Shaping a minibinder against pyridoxamine 5'-phosphate oxidase

The binder covers a patch of helices, strands and loops on pyridoxamine 5'-phosphate oxidase from Methanospirillum, where nonpolar and aromatic side chains lie among polar and charged ones. All structures and outcomes here are computed, so the effects on binding may be reasonable but have not been measured.

The target sequence, possibly one domain of the enzyme: MDQMTGHDRAITLMSEAKATVLTTIDEQGWPSTRAMLNLRNMETYPDLAPVFDSHQNDLLVYFTTNTSSGKVSQIKNNEKASVYYCDPLTWRGLMLGGVISVVSDPAIKEKIWQKDWTMYYPGGVFDPDYSILCLVPRVAKYYEYLDSVSWNPSDSQ

The starting binder, 87 residues long: GELLDFSKMSSEELLAEFDKILFEIKALLGDVLEDADLSGDVVNTPAFKKLPEPLRKAIKTRAKTGSVSEEQLKEVLEARQEAMAKN

Predicted complex (target, then binder):
Amino acid sequence: MDQMTGHDRAITLMSEAKATVLTTIDEQGWPSTRAMLNLRNMETYPDLAPVFDSHQNDLLVYFTTNTSSGKVSQIKNNEKASVYYCDPLTWRGLMLGGVISVVSDPAIKEKIWQKDWTMYYPGGVFDPDYSILCLVPRVAKYYEYLDSVSWNPSDSQ
Amino acid sequence: GELLDFSKMSSEELLAEFDKILFEIKALLGDVLEDADLSGDVVNTPAFKKLPEPLRKAIKTRAKTGSVSEEQLKEVLEARQEAMAKN
Repeated sequence: MDQMTGHDRAITLMSEAKATVLTTIDEQGWPSTRAMLNLRNMETYPDLAPVFDSHQNDLLVYFTTNTSSGKVSQIKNNEKASVYYCDPLTWRGLMLGGVISVVSDPAIKEKIWQKDWTMYYPGGVFDPDYSILCLVPRVAKYYEYLDSVSWNPSDSQ
Repeated sequence: GELLDFSKMSSEELLAEFDKILFEIKALLGDVLEDADLSGDVVNTPAFKKLPEPLRKAIKTRAKTGSVSEEQLKEVLEARQEAMAKN
């Protein structure tokens, strides 16, 4: 599988996956893994398509979470993270390894905000417990059955 | 956001919407909830206390009895729509 085909299929999988799996590193060096909302899912978050249109080449991922959550403190201590998308029915998977951070730019937090989230963040987009995480991929590996391809999305292609 | 007509939703549709809300709560609050039974320490966390009362009650009922009534499901979805309308 060539890189251009793997990249295009990775984008398709990111737009379809029910959840995004995020792994962070705890203070003892252990991986800690959980499901996250897939903000690239086109059925669930169609209004976020403009946000990700500029990130088709770099595969950048955003997440929302509570500022008070343990994953936020883990990220502040260790910026290395892994993200995984899969569809086991079609034997497709995508692993993204990279650097994760808490987004400080309020314009990004406003662009991502969903009205449905007011139930979880009663202060709205300005709720102090509303956080956006950003993963910048350094390595991508897409697989489909026994075929796979790896690349560096942060490179200029 | 779309406004749902909860009076015309089937029990299956109401449960599907509630399951989406539970997944969102797990994804957002999972670290806070990870070490506690929903019938115990989790209900005292600031993150849980910030949830609307109908949602808090429905979560507690499901943890205690294994089920949630259709009326409670409608109350949760109404609370979500009220929250959306304020923002």

Each step mutates the working design, the best binder so far, and is compared with it.

Problem: What follows from L51W, in a loop, together with M84A, in helix 4?

Solution: The pair is predicted to improve binding and enters the working design. Trp51 lies against target Tyr120, as leucine did, but offers a broader aromatic face. Ala84 keeps methionine's contact with target Lys115 and leaves Asp116, which binder Arg80 now reaches. Either mutation could be responsible.

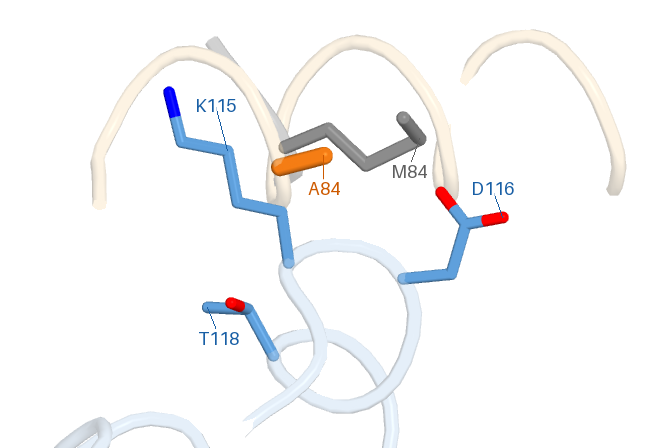
M84A beside target Lys115, Asp116 and Thr118, with the old side chain gray, the new one orange and target residues blue. In every panel, a dashed line is a polar contact in that particular model; the text goes by what most predictions agree on, which may be fewer bonds.

Problem: How does the binder respond to V32L in helix 1, L55W in helix 3 and N87D at its C-terminus?

Solution: These are predicted to impair binding greatly and are discarded. Leu32 gains a contact with target Asn66, Trp55 stays on Met119, and residue 87 moves from Thr118 to Lys115. Binder Ile21, however, loses target Met119 and Tyr120, perhaps displaced by the bulky tryptophan.

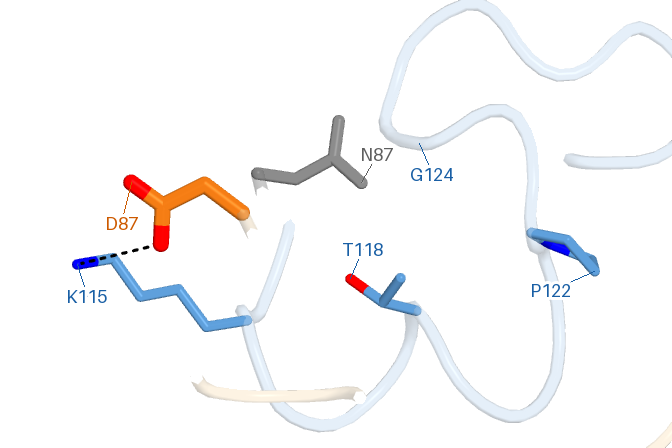
N87D with target Lys115, Thr118, Pro122 and Gly124.

Problem: What does A84D do in helix 4?

Solution: This single mutation is predicted to impair binding severely, so alanine stays. Asp84 still touches target Lys115 but brings a negative charge close to Asp116. Repulsion probably outweighs any attraction to the lysine.

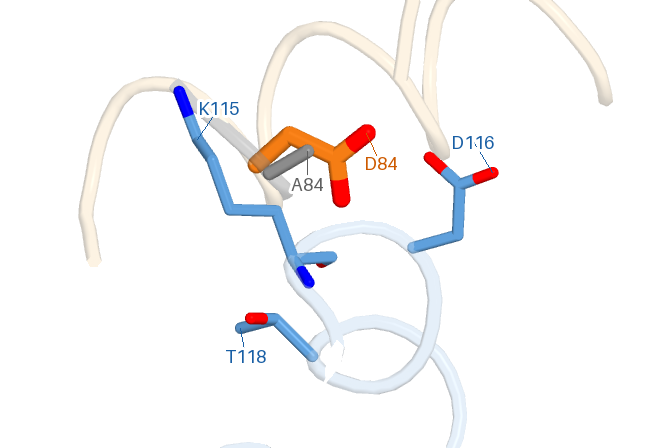
A84D with target Lys115, Asp116 and Thr118.

Problem: What happens with D31Q in helix 1?

Solution: Glutamine is predicted to impair binding and is rejected. Asp31 forms a salt bridge with target Arg34 and hydrogen bonds with the backbone of Gly70 and Lys71, while Gln31 holds no lasting contact. A short, charged carboxylate seems to suit these donors better than a longer, neutral amide.

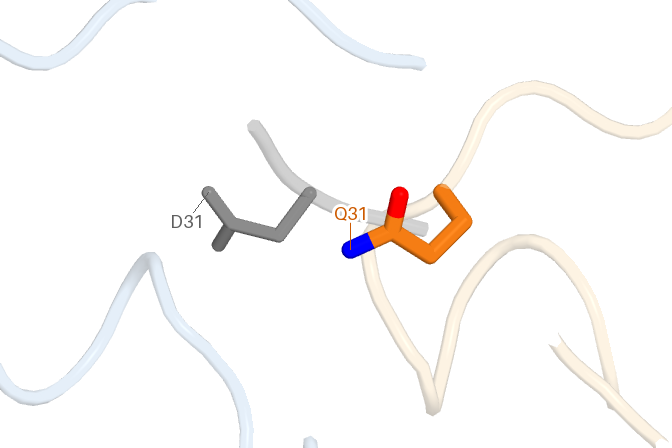
D31Q, with the old binder laid onto the new pose and no target residue near enough to draw.

Problem: How do F23L in helix 1 and A47D in helix 2 fare?

Solution: Together they are predicted to impair binding, and neither is kept. Phe23 spans target Ala19, Ala35 and Leu37, whereas leucine only grazes Leu37. Asp47 places a like charge near target Asp129, which alanine hardly reached. Lost nonpolar contact and repulsion may both contribute.

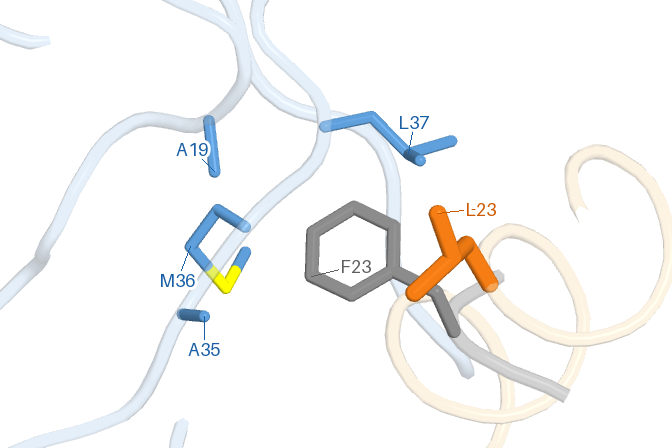
F23L with target Ala19, Ala35, Met36 and Leu37.

Problem: What comes of E17M and L28I in helix 1, with the loop reversion W51L?

Solution: Predicted binding is essentially unchanged, and the working design stands. Residue 17 has no stable target contact in either form. Ile28 retains target Thr64, Tyr120 and Tyr121 and adds Leu37, but loses the hydrogen bonds made by Leu28's backbone. Leu51 only brushes target Met119 and Tyr120. Gains and losses may cancel.

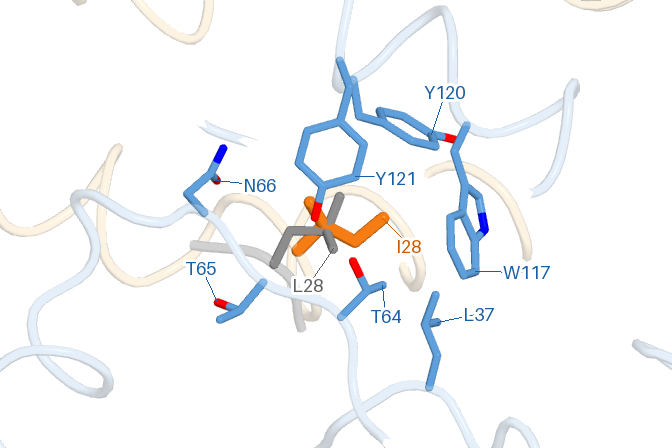
L28I among target Leu37, Thr64, Asn66, Tyr120 and Tyr121.

Problem: What if D31Q is combined with E34N in helix 1 and K50L in helix 2?

Solution: The combination is predicted to impair binding sharply and is dropped. No reliable bound arrangement emerges, so new contacts cannot be read. It removes Asp31's polar network, already a costly loss alone, and replaces Lys50, which rests on target Pro122. Binder Glu34 has no lasting contact to lose.

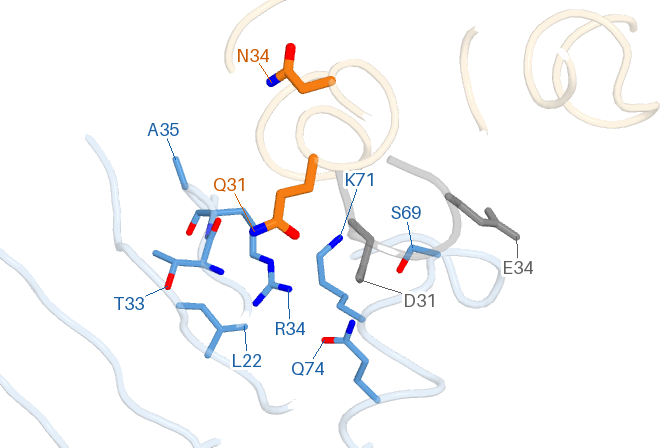
D31Q and E34N laid onto the earlier design's pose, near target Arg34, Ser69 and Lys71.

Problem: What is the effect of L29V in helix 1, P52N in a loop and R80E in helix 4?

Solution: They are predicted to impair binding heavily and are set aside. The variant's placement is uncertain. In the working design, Leu29 touches target Asn66, Pro52 touches Met119, and Arg80 touches Asp116 and Met119. Reversing the charge beside Asp116 is one plausible cause, though it is not tested alone.

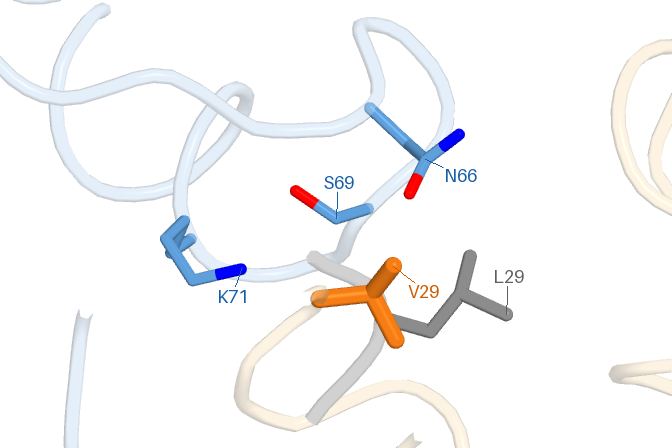
L29V with target Asn66, Ser69 and Lys71.

Problem: How does L28M in helix 1 compare?

Solution: Methionine is predicted to improve binding and joins the working design. It keeps leucine's contacts with target Thr64, Tyr120 and Tyr121, and its backbone still hydrogen bonds to Thr65 and Asn66. It also reaches Trp117, suggesting that a longer, flexible chain fills this aromatic pocket better.

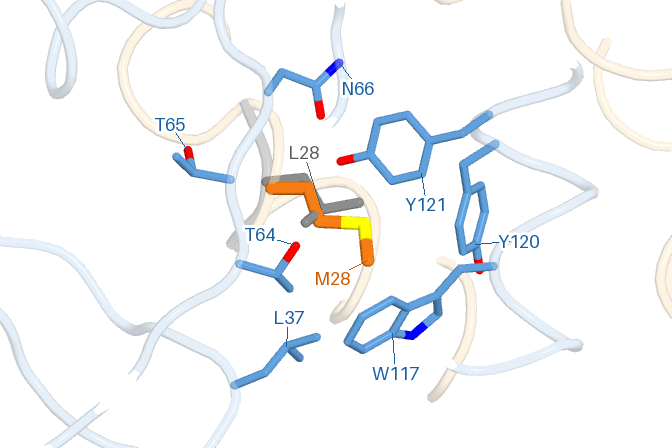
L28M among target Thr64, Asn66, Trp117, Tyr120 and Tyr121.

Problem: What do K50N in helix 2 and P52E in the next loop bring?

Solution: The two are predicted to impair binding greatly and are not retained. No trustworthy complex is modelled. Lys50 and Pro52 lie on target Pro122 and Met119, nonpolar surfaces that asparagine and glutamate may cover poorly. Losing proline could also loosen the loop.

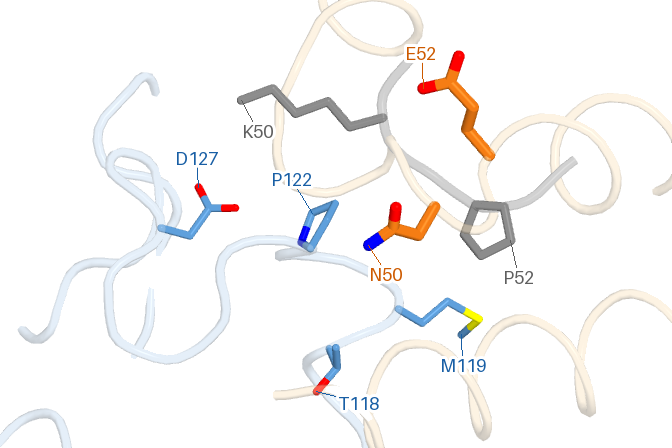
K50N and P52E laid onto the earlier design's pose, near target Met119, Pro122 and Asp127.

Problem: What results from A27L and D31R in helix 1?

Solution: This pair is predicted to impair binding severely and is abandoned. Leu27 adds target Ala19 to alanine's contacts with Met36 and Leu37, but binder Phe23 loses all three of its usual partners, possibly through crowding. Arg31 gives up target Arg34, Gly70 and Lys71 and merely skims Ala35, as might be expected of a positive charge at a basic site.

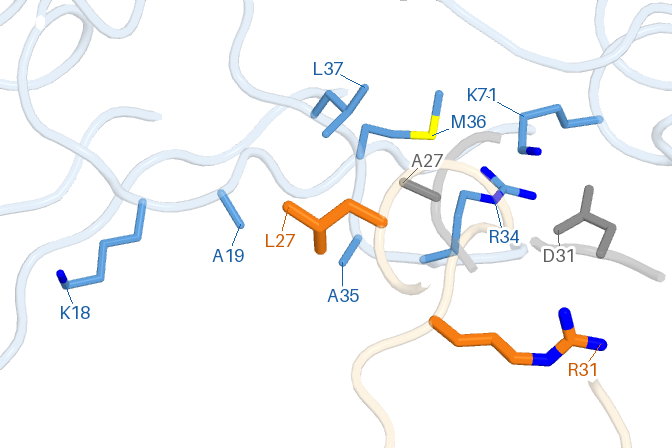
A27L and D31R with target Ala19, Arg34, Met36, Leu37 and Lys71.

Problem: And F23Y with A27M, also in helix 1?

Solution: They are predicted to impair binding, so both are left out. Tyr23 hydrogen bonds to the backbone of target Lys18 and keeps Leu37, but loses Ala19 and Ala35. Met27 takes up Ala35 alongside Met36 and Leu37. The two enlarged side chains may compete for one surface.

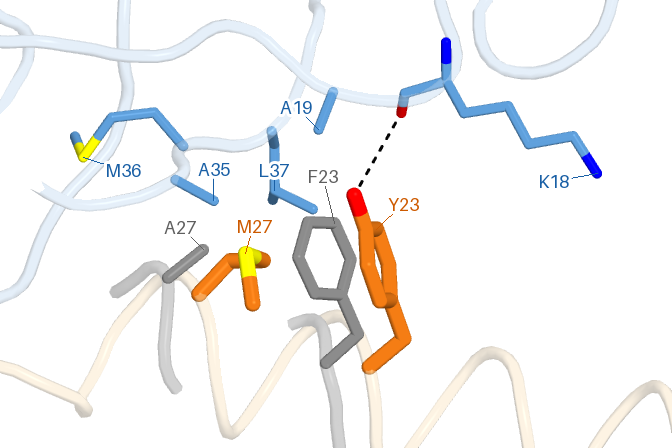
A27M and F23Y with target Lys18, Ala19, Ala35, Met36 and Leu37.

Problem: What does N87Q do at the C-terminus?

Solution: Binding is predicted to stay about the same, and asparagine remains. Gln87 still touches target Thr118 but lacks asparagine's hydrogen bond to it, so that bond appears to matter little.

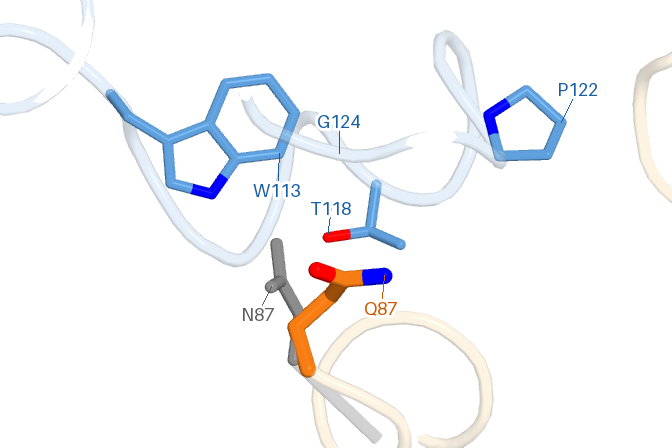
N87Q with target Trp113, Thr118 and Pro122.

Problem: How do L29F and V32E in helix 1 perform with K74R in helix 4?

Solution: The trio is predicted to improve binding, and all three pass into the working design. Phe29 keeps leucine's contact with target Asn66 and adds Tyr120 and Tyr121, natural partners for an aromatic ring. Where valine only grazed target Ser68 and Ser69, Glu32 hydrogen bonds to Asn66, despite lying near Asp129. Residue 74 has no steady contact before or after. Binder Asp31 trades target Arg34 for a salt bridge with Lys71 and a hydrogen bond to Ser69. The credit cannot be divided.

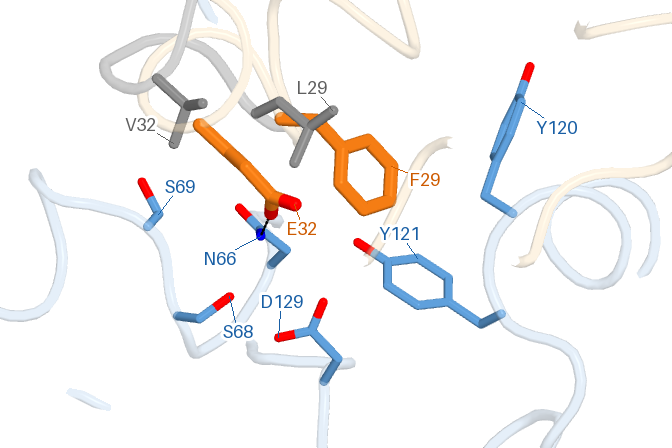
L29F and V32E with target Asn66, Tyr120, Tyr121 and Asp129.

Problem: What is the outcome of F23V and D31Y in helix 1?

Solution: These mutations are predicted to impair binding and are declined. Val23 scarcely reaches target Leu37 and misses Ala19 and Ala35. Tyr31 only brushes target Arg34, forfeiting aspartate's bonds with Ser69, Gly70 and Lys71. Valine is probably too small, and tyrosine too large and uncharged.

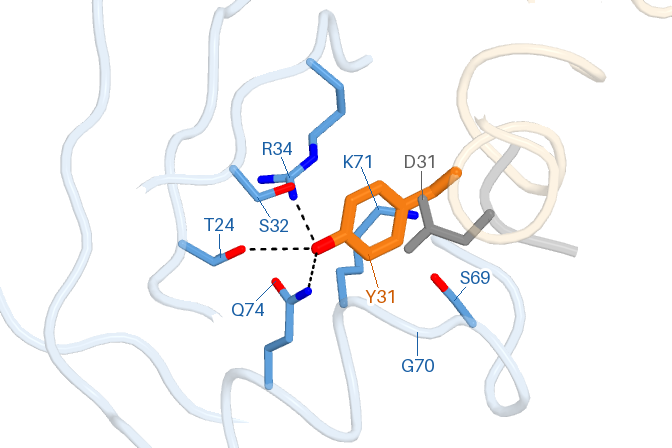
D31Y with target Arg34, Ser69, Gly70 and Lys71.

Problem: What about F23H and M28A in helix 1?

Solution: They are predicted to impair binding sharply, and the working design is kept. His23 hydrogen bonds to the backbone of target Lys18 and retains Ala19, but leaves Ala35 and Leu37. Ala28 touches only target Leu37, vacating the aromatic pocket. New backbone hydrogen bonds from binder Ala27 to target Met36 and Leu37 apparently cannot compensate.

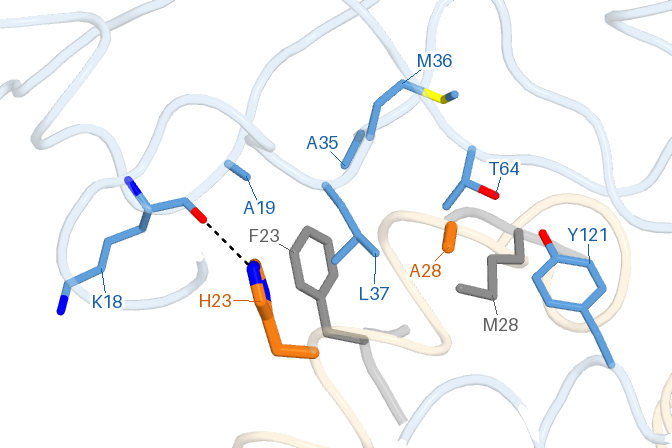
M28A and F23H with target Lys18, Ala19, Leu37, Thr64 and Tyr121.

Problem: How does the design take I25R and A27E in helix 1?

Solution: The pair is predicted to impair binding greatly and is discarded. The model finds no dependable pose. Ile25 rests on target Tyr120 and Ala27 on Met36 and Leu37, so the likely cost is burying charges against largely nonpolar surfaces.

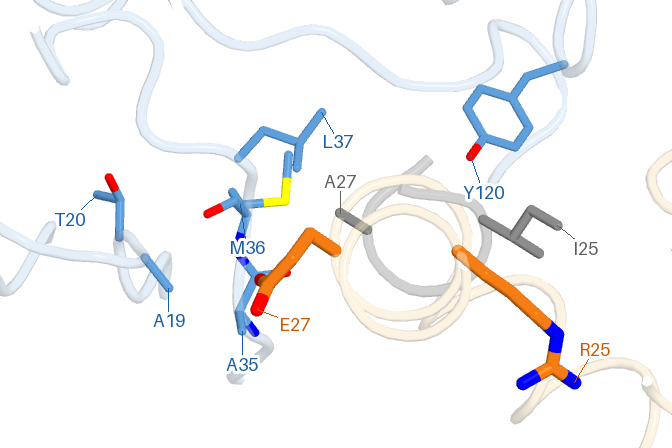
A27E and I25R laid onto the earlier design's pose, near target Met36, Leu37 and Tyr120.

The best design carries L28M, L29F, V32E, L51W, K74R and M84A. It has a confidently modelled interface and is predicted to bind far better than the starting binder.

Its sequence: GELLDFSKMSSEELLAEFDKILFEIKAMFGDELEDADLSGDVVNTPAFKKWPEPLRKAIKTRAKTGSVSEEQLREVLEARQEAAAKN

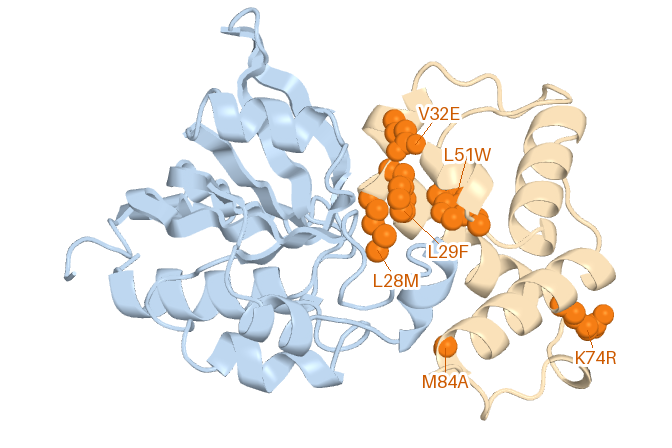
The final complex, with the target pale blue, the binder pale orange and side chains that differ from the start as orange spheres.

Against this target, the predictions favor nonpolar cover for its Trp117, Met119, Tyr120 and Tyr121. Binder Met28 reaches into the aromatic pocket, with Ile21, Ile25, Phe29, Trp51, Pro52 and Leu55 covering the surface around it. On the target's Ala19, Ala35, Met36 and Leu37, they favor phenylalanine at binder position 23 beside a small alanine at 27, though these preferences come from combined mutations.

Among polar contacts, the predictions favor aspartate at binder position 31, facing target Ser69, Gly70 and Lys71. The best design also pairs binder Glu24 with target Tyr120, Glu32 with Asn66, and Arg80 with Asp116. The predictions argue against an acidic residue near target Asp116, most clearly at binder position 84, and against replacing Asp31. More tentatively, they discourage shrinking binder residues 23 or 28, enlarging 27, or placing charges at 25, 27 or 52.